Mutations in a nanobody directed at the HigA antitoxin

A phenylalanine near the N terminus stands out in this site, in a loop beside helices that carry both hydrophobic and charged side chains. The target is a HigA family addiction module antitoxin from Desulfovibrionaceae, possibly a single domain of it. All structures and changes in binding described here are computed, not measured.

Target sequence: MDLFQEHPGIELRNIIKQKDMNISEFARMIDVSPSRINEIVHAKRSITLDTAIRLAKALNTTTKYWMEKQVDYDIAQLHS

Starting nanobody sequence: EVQLQASGGGFVQPGGSLRLSCAASGATSSSDRMGWFRQAPGKEREFVSAISLGELTVHYYADSVKGRFTISRDNSKNTVYLQMNSLRAEDTATYYCAWRVRVGFGGYYDYWGQGTQVTVSS

In silico complex, binder last:
Amino acid sequence: MDLFQEHPGIELRNIIKQKDMNISEFARMIDVSPSRINEIVHAKRSITLDTAIRLAKALNTTTKYWMEKQVDYDIAQLHS
Amino acid sequence: EVQLQASGGGFVQPGGSLRLSCAASGATSSSDRMGWFRQAPGKEREFVSAISLGELTVHYYADSVKGRFTISRDNSKNTVYLQMNSLRAEDTATYYCAWRVRVGFGGYYDYWGQGTQVTVSS
Repeated sequence: MDLFQEHPGIELRNIIKQKDMNISEFARMIDVSPSRINEIVHAKRSITLDTAIRLAKALNTTTKYWMEKQVDYDIAQLHS
Repeated sequence: EVQLQASGGGFVQPGGSLRLSCAASGATSSSDRMGWFRQAPGKEREFVSAISLGELTVHYYADSVKGRFTISRDNSKNTVYLQMNSLRAEDTATYYCAWRVRVGFGGYYDYWGQGTQVTVSS
């Protein structure tokens, strides 16, 4: 049983909702295709370095923030 | 060592409100998130709500509590709150707070508090 949600796309989905945006609006804001953002927020796609850079700039975080969350998830899946 | 103290439970009528508190003490430098889970007798523990503790503050809610519960944090006291409004009989459970810390690459450790009882009955 997963005690907390794990995929970084779930966090991204909640951030987009907190900004009162839809996926297409957010994707346009960071210059990423809507289909890529949609796949990420539904845990179907990993956050790549390029996407992490764009998220960091738009959300005022470090790039490391997103990359570490993705790596943590990937490692946890191997040990589950 | 991290210790968690959950409080604020009690008896309330349907439609009523309660505010739960979870106070953390001890080493907190690697915190990932704090959250609430609940367990009714004879049922599995289920996720209720969480708040991220990193570079961003992100709020998470189970579908069953969206619009009724609000999670928040008091950074100066290292305390997380769960405001529970529009309570229903099915919200009756022991509520546990949990605190997830990072312990290395890809590793997490979850600290659990003592439960606090919430009873919603007419």

Numbering is sequential along each chain and follows no antibody scheme. Each mutant is built on and compared with the template, the best design up to that point.

The first mutant is F105L+D110G, in CDR3. Binder Phe105 grazes target Asp72 and Ile75, and binder Asp110 packs on target Phe4. The pair is predicted to make the nanobody bind much worse, and the starting design remains the template. No reliable pose emerges. Lost packing on Phe4 or a more flexible loop could be responsible.

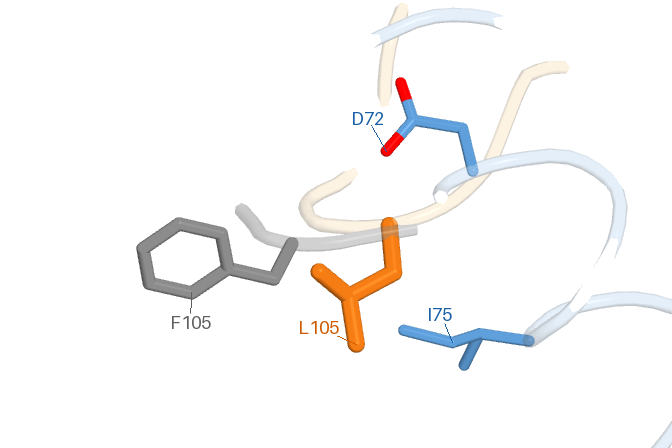
F105L beside target Asp72 and Ile75, with the old side chain gray, the new one orange and target residues blue. Only one of the repeated predictions is pictured each time, with dashes for its possible hydrogen bonds; the text counts only contacts that most of the models share.

D32Q+A50M+L56P+Y108I touches all three CDRs. Binder Asp32 forms a salt bridge with target Lys69, Ala50 brushes target Phe4, Leu56 packs on target Ile15, Thr61 and Tyr65, and Tyr108 packs on and hydrogen-bonds to target Asp72. The predicted outcome is a large loss of affinity, with no dependable pose. Proline may distort CDR2, but a charge and a hydrogen-bonding ring disappear at the same time.

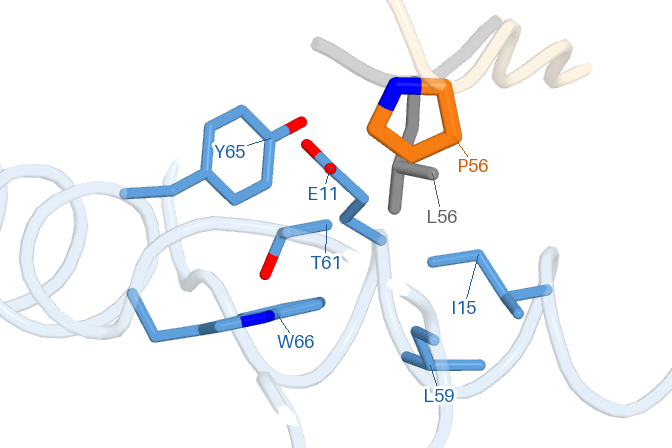
L56P, overlaid on the template's pose, near target Ile15, Thr61 and Tyr65.

E55N+H59Y lies in CDR2. Binder Glu55 packs on target Thr62 and Tyr65 and hydrogen-bonds to the side chain and backbone of Thr62, while binder His59 hydrogen-bonds to target Gln18. The computed verdict is a loss. Binder Asn55 only packs on target Thr61, Tyr59 keeps just the backbone bond to Gln18, and binder Leu56 leaves Tyr65. Asparagine may be too short to reach Thr62.

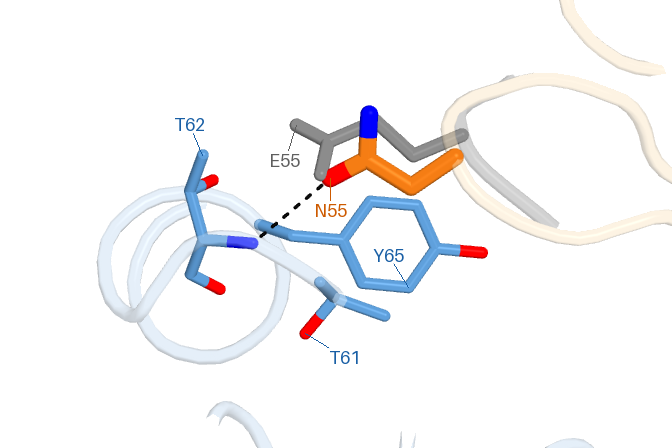
E55N with target Thr61, Thr62 and Tyr65.

L56G+T57A trims binder Leu56, which rests on target Ile15, Thr61 and Tyr65, and binder Thr57, which just reaches target Gln18. Once both are introduced, the modelled interaction weakens greatly. The complex cannot be placed with confidence. The leucine is the likelier cause, since glycine leaves nothing to cover that largely nonpolar patch.

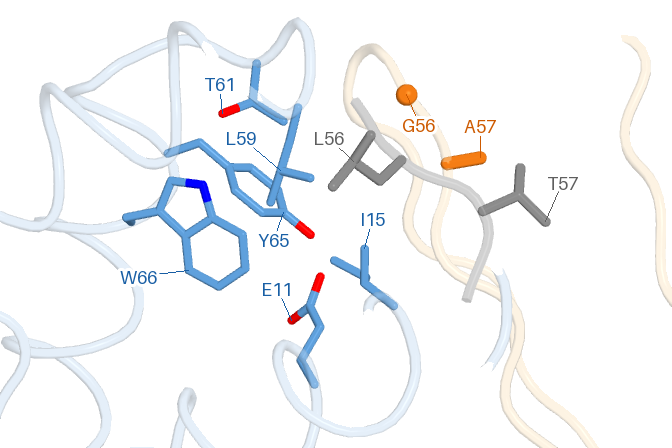
L56G+T57A near target Ile15, Leu59, Thr61 and Tyr65.

R100K+R102A replaces two CDR3 arginines. Binder Arg100 packs on target Phe4, and binder Arg102 forms salt bridges with target Glu68 and Asp72. This mutant is predicted to be a far worse binder than the template and has no settled pose. Alanine cannot pair with the acids and lysine lacks arginine's flat guanidinium group, so either mutation may contribute.

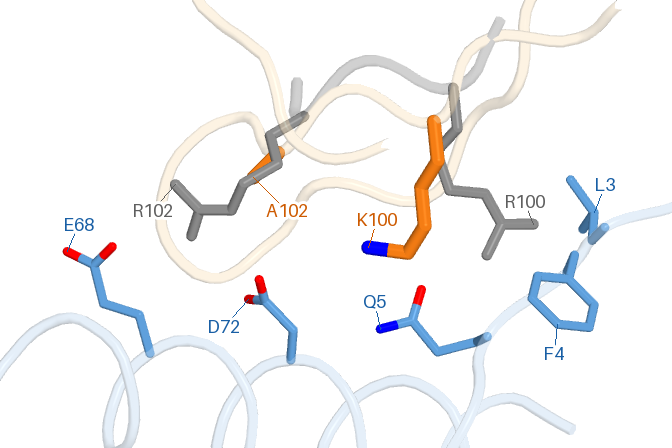
R100K+R102A with target Phe4, Glu68 and Asp72.

In R33N+L56Q, the binder exchanges Arg33, which packs on target Phe4 close to the like charge of target Lys69, and Leu56, on the Ile15 patch of the target. These mutations make it bind much worse in the prediction, and no trustworthy pose is found. A polar amide probably suits the patch poorly, although the missing arginine may matter too.

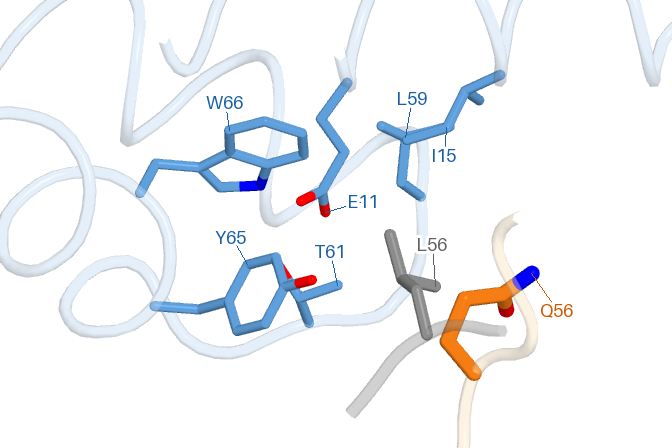
L56Q, overlaid on the template's pose, near target Ile15, Thr61 and Tyr65.

G107I+Y108F alters binder Gly107, which has no steady contact, and binder Tyr108, which packs on and hydrogen-bonds to target Asp72. The predicted outcome is a gain of affinity, and this mutant becomes the template. Binder Phe108 keeps the packing without the hydrogen bond, and Ile107 makes no lasting contact. The contacts do not explain the gain, though replacing glycine may stiffen CDR3.

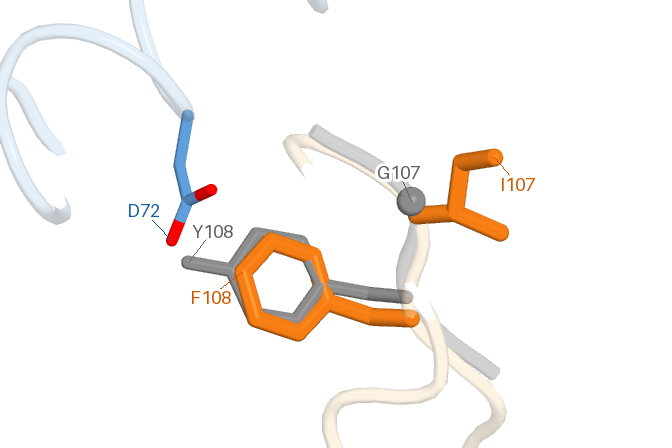
G107I+Y108F beside target Asp72.

R33K+M34W+E55H+T57Y spans CDR1 and CDR2. Binder Arg33 now forms a salt bridge with target Glu6 besides packing on target Phe4, and binder Glu55 hydrogen-bonds to target Thr62. Binder Met34 and Thr57 lightly touch target Phe4 and Gln18, respectively. The computed verdict is a loss. Binder Lys33 misses Glu6, His55 misses Thr62, and neither new aromatic residue adds packing. Binder Arg100 gains a salt bridge with target Asp2, apparently too little to compensate.

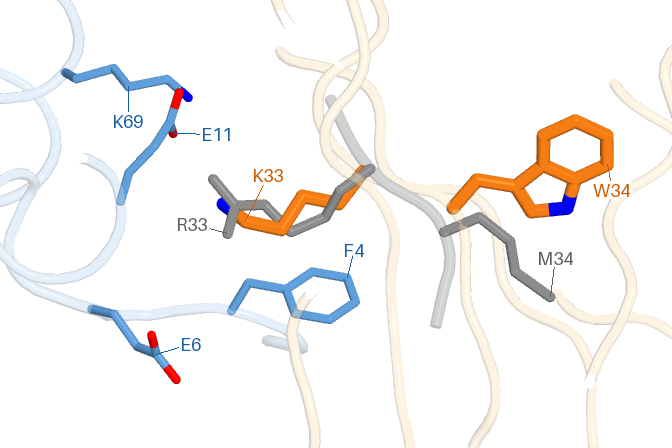
R33K+M34W with target Phe4, Glu6, Glu11 and Lys69.

R33E+T57S reverses the charge of binder Arg33, the partner of target Glu6, and shrinks binder Thr57 at the edge of target Gln18. With these in place, the modelled interaction weakens. Binder Glu33 still packs on target Phe4, and Ser57 behaves like the threonine. The lost salt bridge is the likely reason, outweighing any relief of repulsion from target Lys69.

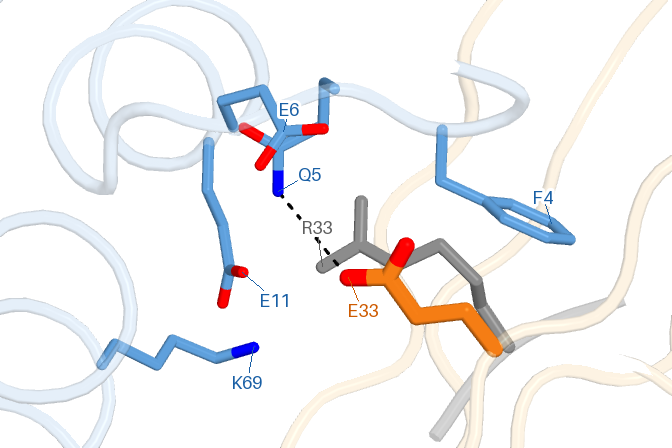
R33E with target Phe4, Glu6, Glu11 and Lys69.

L56F+F108Y changes binder Leu56, here packed on target Ile15, Thr61, Tyr65 and Trp66, and binder Phe108, packed on target Asp72. The mutant is expected to be a worse binder than the template. Binder Tyr108 recovers its hydrogen bond, but binder Arg102 stops packing on Asp72, and Phe56 retains only Ile15. The ring seems to fit the patch less well than a branched aliphatic chain.

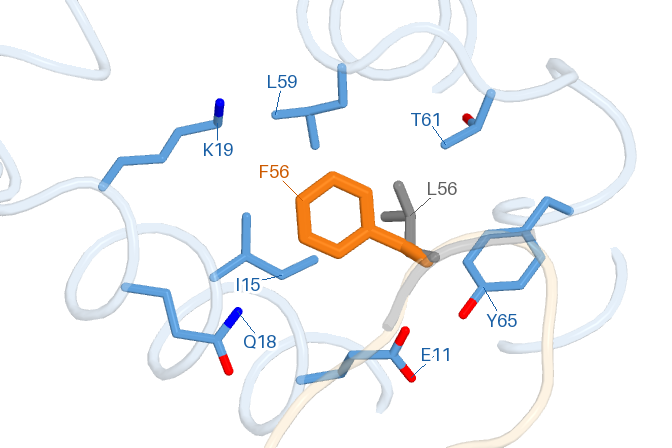
L56F with target Ile15, Thr61 and Tyr65.

E55Q+L56I+G106F+D110P combines CDR2 and CDR3 mutations. Binder Glu55 hydrogen-bonds to target Thr62, Leu56 covers the target's Ile15 patch, the Gly106 backbone hydrogen-bonds to target Asp72, and Asp110 now packs on target Leu3. Together they are predicted to make the nanobody bind better, and all are carried forward.

The pose shifts. Binder Gln55 preserves the bonds to Thr62, and Ile56 packs on target Ile15, Leu59 and Thr61. Binder Phe106 reaches target Leu3, Phe4, Ala76 and His79, while binder Phe105 settles on Asp72 and Ala76. Binder Pro110 has no steady contact, and binder Arg33 and Phe37 leave Phe4. The new aromatic packing is a plausible source of the gain, but no mutation is isolated.

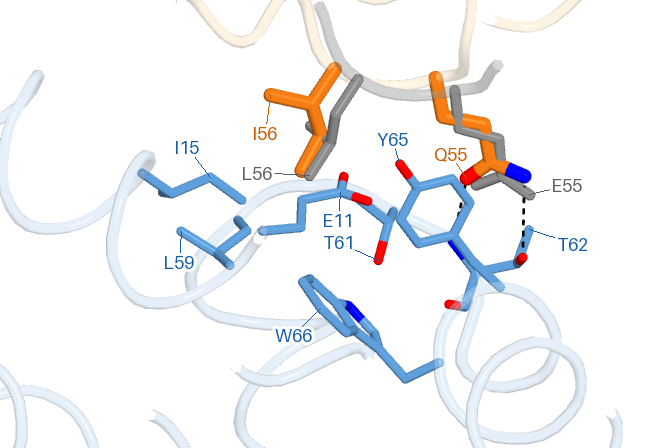
E55Q+L56I with target Ile15, Leu59, Thr61, Thr62 and Tyr65.

V58G+R100K affects binder Val58, which packs on target Glu11, Asn14 and Ile15, and binder Arg100, now in a salt bridge with target Glu6. The predicted outcome is a large loss of affinity, without a credible pose. Glycine presumably leaves a gap against the helix. Lysine keeps the charge, but both mutants with R100K fare badly, so it cannot be assumed harmless.

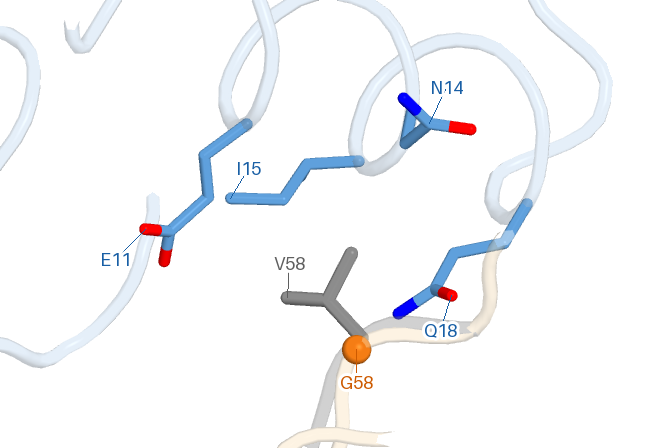
V58G, overlaid on the template's pose, with target Glu11, Asn14, Ile15 and Gln18.

F108T+P110R changes binder Phe108, which in the shifted pose packs on target Met1 and Leu3, and binder Pro110, which has no steady partner. The computed verdict is a gain, and the mutant becomes the template. Binder Thr108 keeps that packing and adds a hydrogen bond to the backbone of target Asp2, while Arg110 packs on Met1. Elsewhere, binder Arg33 gains a salt bridge with target Glu11, and binder Val103 meets Leu3. Threonine, with both a methyl and a hydroxyl, appears suited to this loop, though the credit cannot be divided.

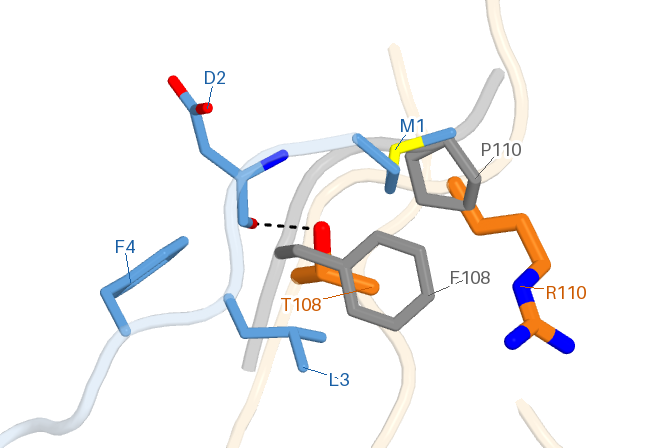
F108T+P110R with target Met1, Asp2, Leu3 and Phe4.

Y109N+R110W replaces binder Tyr109, packed on target Phe4, and binder Arg110, packed on target Met1. Once they are introduced, the predicted interaction weakens. Binder Asn109 still meets Phe4, but Trp110 finds no steady contact. The salt bridges from binder Arg33 to target Glu11 and from binder Arg102 to target Asp72 also disappear, suggesting that the disturbance spreads beyond the mutated positions.

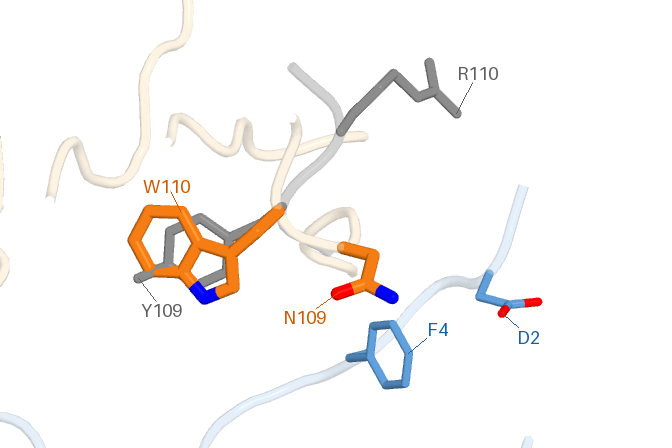
Y109N+R110W, with the template overlaid on the new pose, beside target Asp2 and Phe4.

I56V+H59S+R100S+I107M involves four contacting residues. Binder Ile56 packs on target Ile15, Leu59, Thr61 and Tyr65, His59 hydrogen-bonds to target Gln18, and Arg100 pairs with target Glu6. Binder Ile107 packs on target Phe4 and Gln5 and shares a backbone hydrogen bond with Phe4. The mutant is modelled as a worse binder than the template. Binder Val56 reaches only Ile15, Ser59 keeps only its backbone bond, Ser100 loses the salt bridge, and Met107 releases Gln5. These losses probably add up.

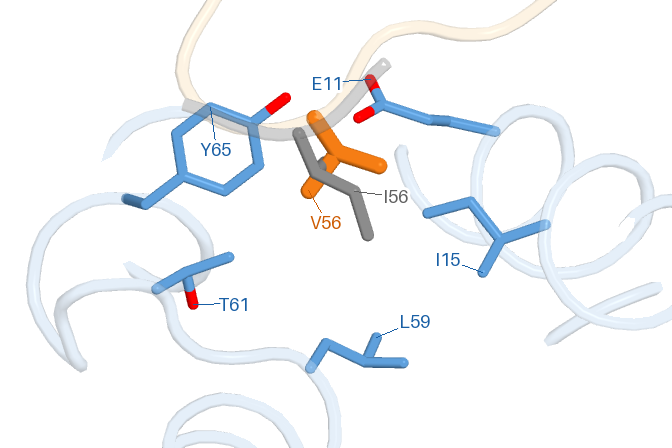
I56V with target Ile15, Leu59, Thr61 and Tyr65.

R33Y+H59L+V103Y+I107W comes next. Binder Arg33 bridges target Glu6 and Glu11, His59 bonds to target Gln18, Val103 packs on target Leu3, and Ile107 lies against target Phe4 and Gln5. The mutations are expected to make the nanobody bind worse. Binder Tyr33 offers only a hydrogen bond to Glu11, Leu59 trades the side-chain bond to Gln18 for packing, and Trp107 loses Gln5. Binder Tyr103 gains target Met1 and the Leu59 backbone gains target Asn14, but these seem not to repay the lost salt bridges.

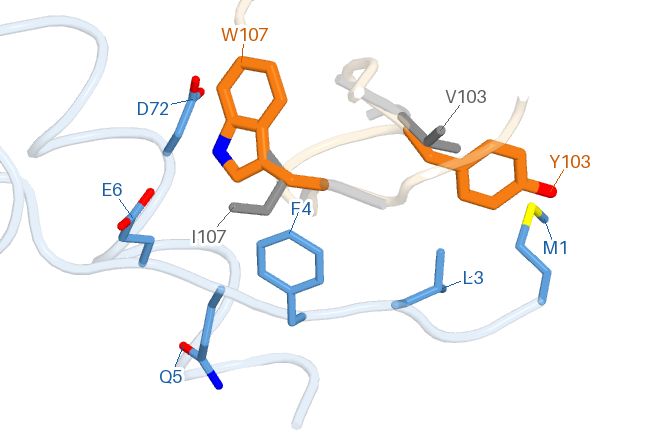
V103Y+I107W with target Met1, Leu3, Phe4 and Gln5.

Q55I+F105S changes binder Gln55, hydrogen-bonded to target Thr62, and binder Phe105, packed on target Asp72, Ile75 and Ala76. The predicted outcome is a large loss of affinity. Binder Ile55 packs on target Thr61 and Tyr65 but cannot bond to Thr62, and Ser105 retains only Ile75. Binder Arg33, Val103 and Ile107 also lose contacts. Weakening a polar anchor and an aromatic one together may loosen the whole interface.

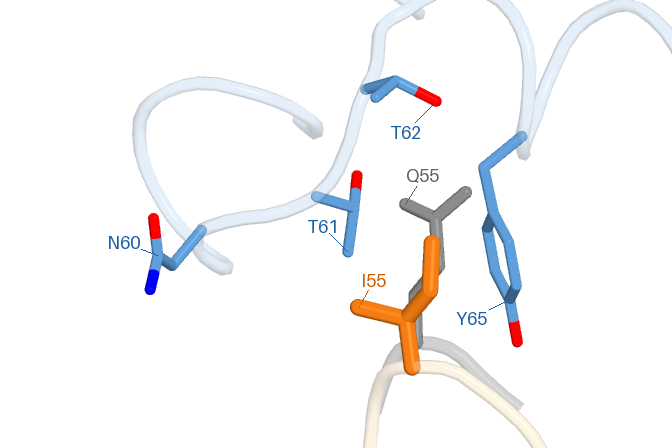
Q55I with target Thr61, Thr62 and Tyr65.

I56V+F106Y+T108V+R110W alters binder Ile56 on the target's Ile15 patch and Phe106 on target Leu3, Phe4 and Ala76. It also changes binder Thr108, bonded to the backbone of target Asp2, and Arg110, on target Met1. The computed verdict is a large loss, and the pose is unresolved. I56V and R110W each shed contacts in earlier mutants, and valine lacks threonine's hydroxyl, so the effect of F106Y cannot be singled out.

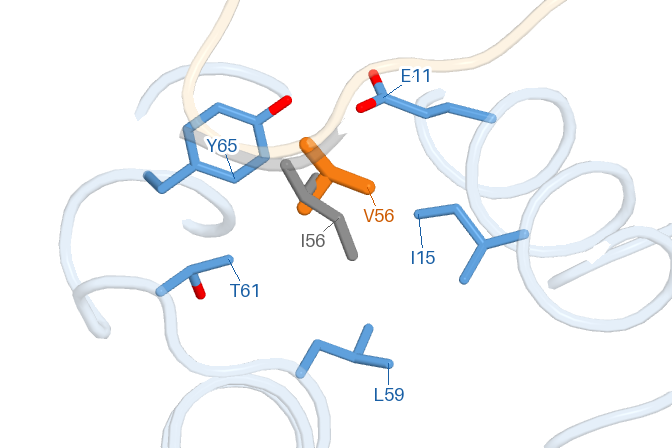
I56V near target Ile15, Leu59, Thr61 and Tyr65.

The best design overall is the template that arises from F108T+P110R. Relative to the start it carries E55Q+L56I+G106F+G107I+Y108T+D110R. It is predicted to bind far better, and its interface is modelled with confidence.

Final nanobody sequence: EVQLQASGGGFVQPGGSLRLSCAASGATSSSDRMGWFRQAPGKEREFVSAISLGQITVHYYADSVKGRFTISRDNSKNTVYLQMNSLRAEDTATYYCAWRVRVGFFITYRYWGQGTQVTVSS

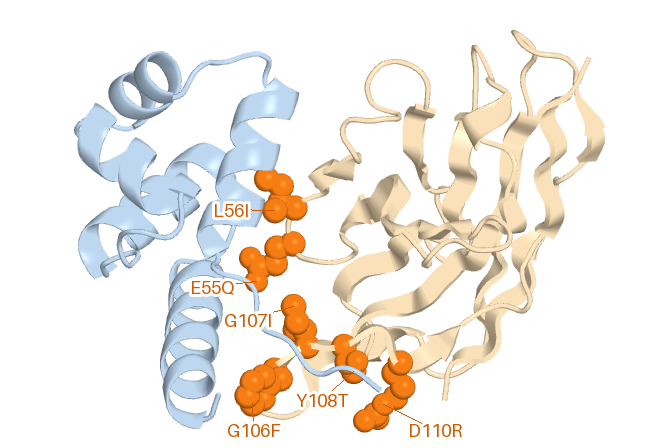
The final complex, with the target pale blue, the binder pale orange and side chains that differ from the start as orange spheres.

The predictions favor a binder that holds this target with both CDR2 and CDR3, although every position is judged from combined mutations. In CDR2, they favor leucine or isoleucine at 56 on the target's Ile15 patch, valine at 58 against the same helix, glutamate or glutamine at 55 to hydrogen-bond to target Thr62, and histidine at 59 for target Gln18. In CDR3, they favor phenylalanines at 105 and 106 around target Ala76, followed by binder Ile107, Thr108, Tyr109 and Arg110 along the target's N-terminal loop, combining packing on Met1, Leu3 and Phe4 with hydrogen bonds to its backbone. Arginines at binder positions 33, 100 and 102 complement target Glu6, Glu11 and Asp72.

The predictions argue against replacing these arginines, even with lysine, and against a residue at 55 that misses Thr62. They also disfavor glycine at 58, tryptophan at 110, and a smaller, polar, aromatic or proline residue at 56.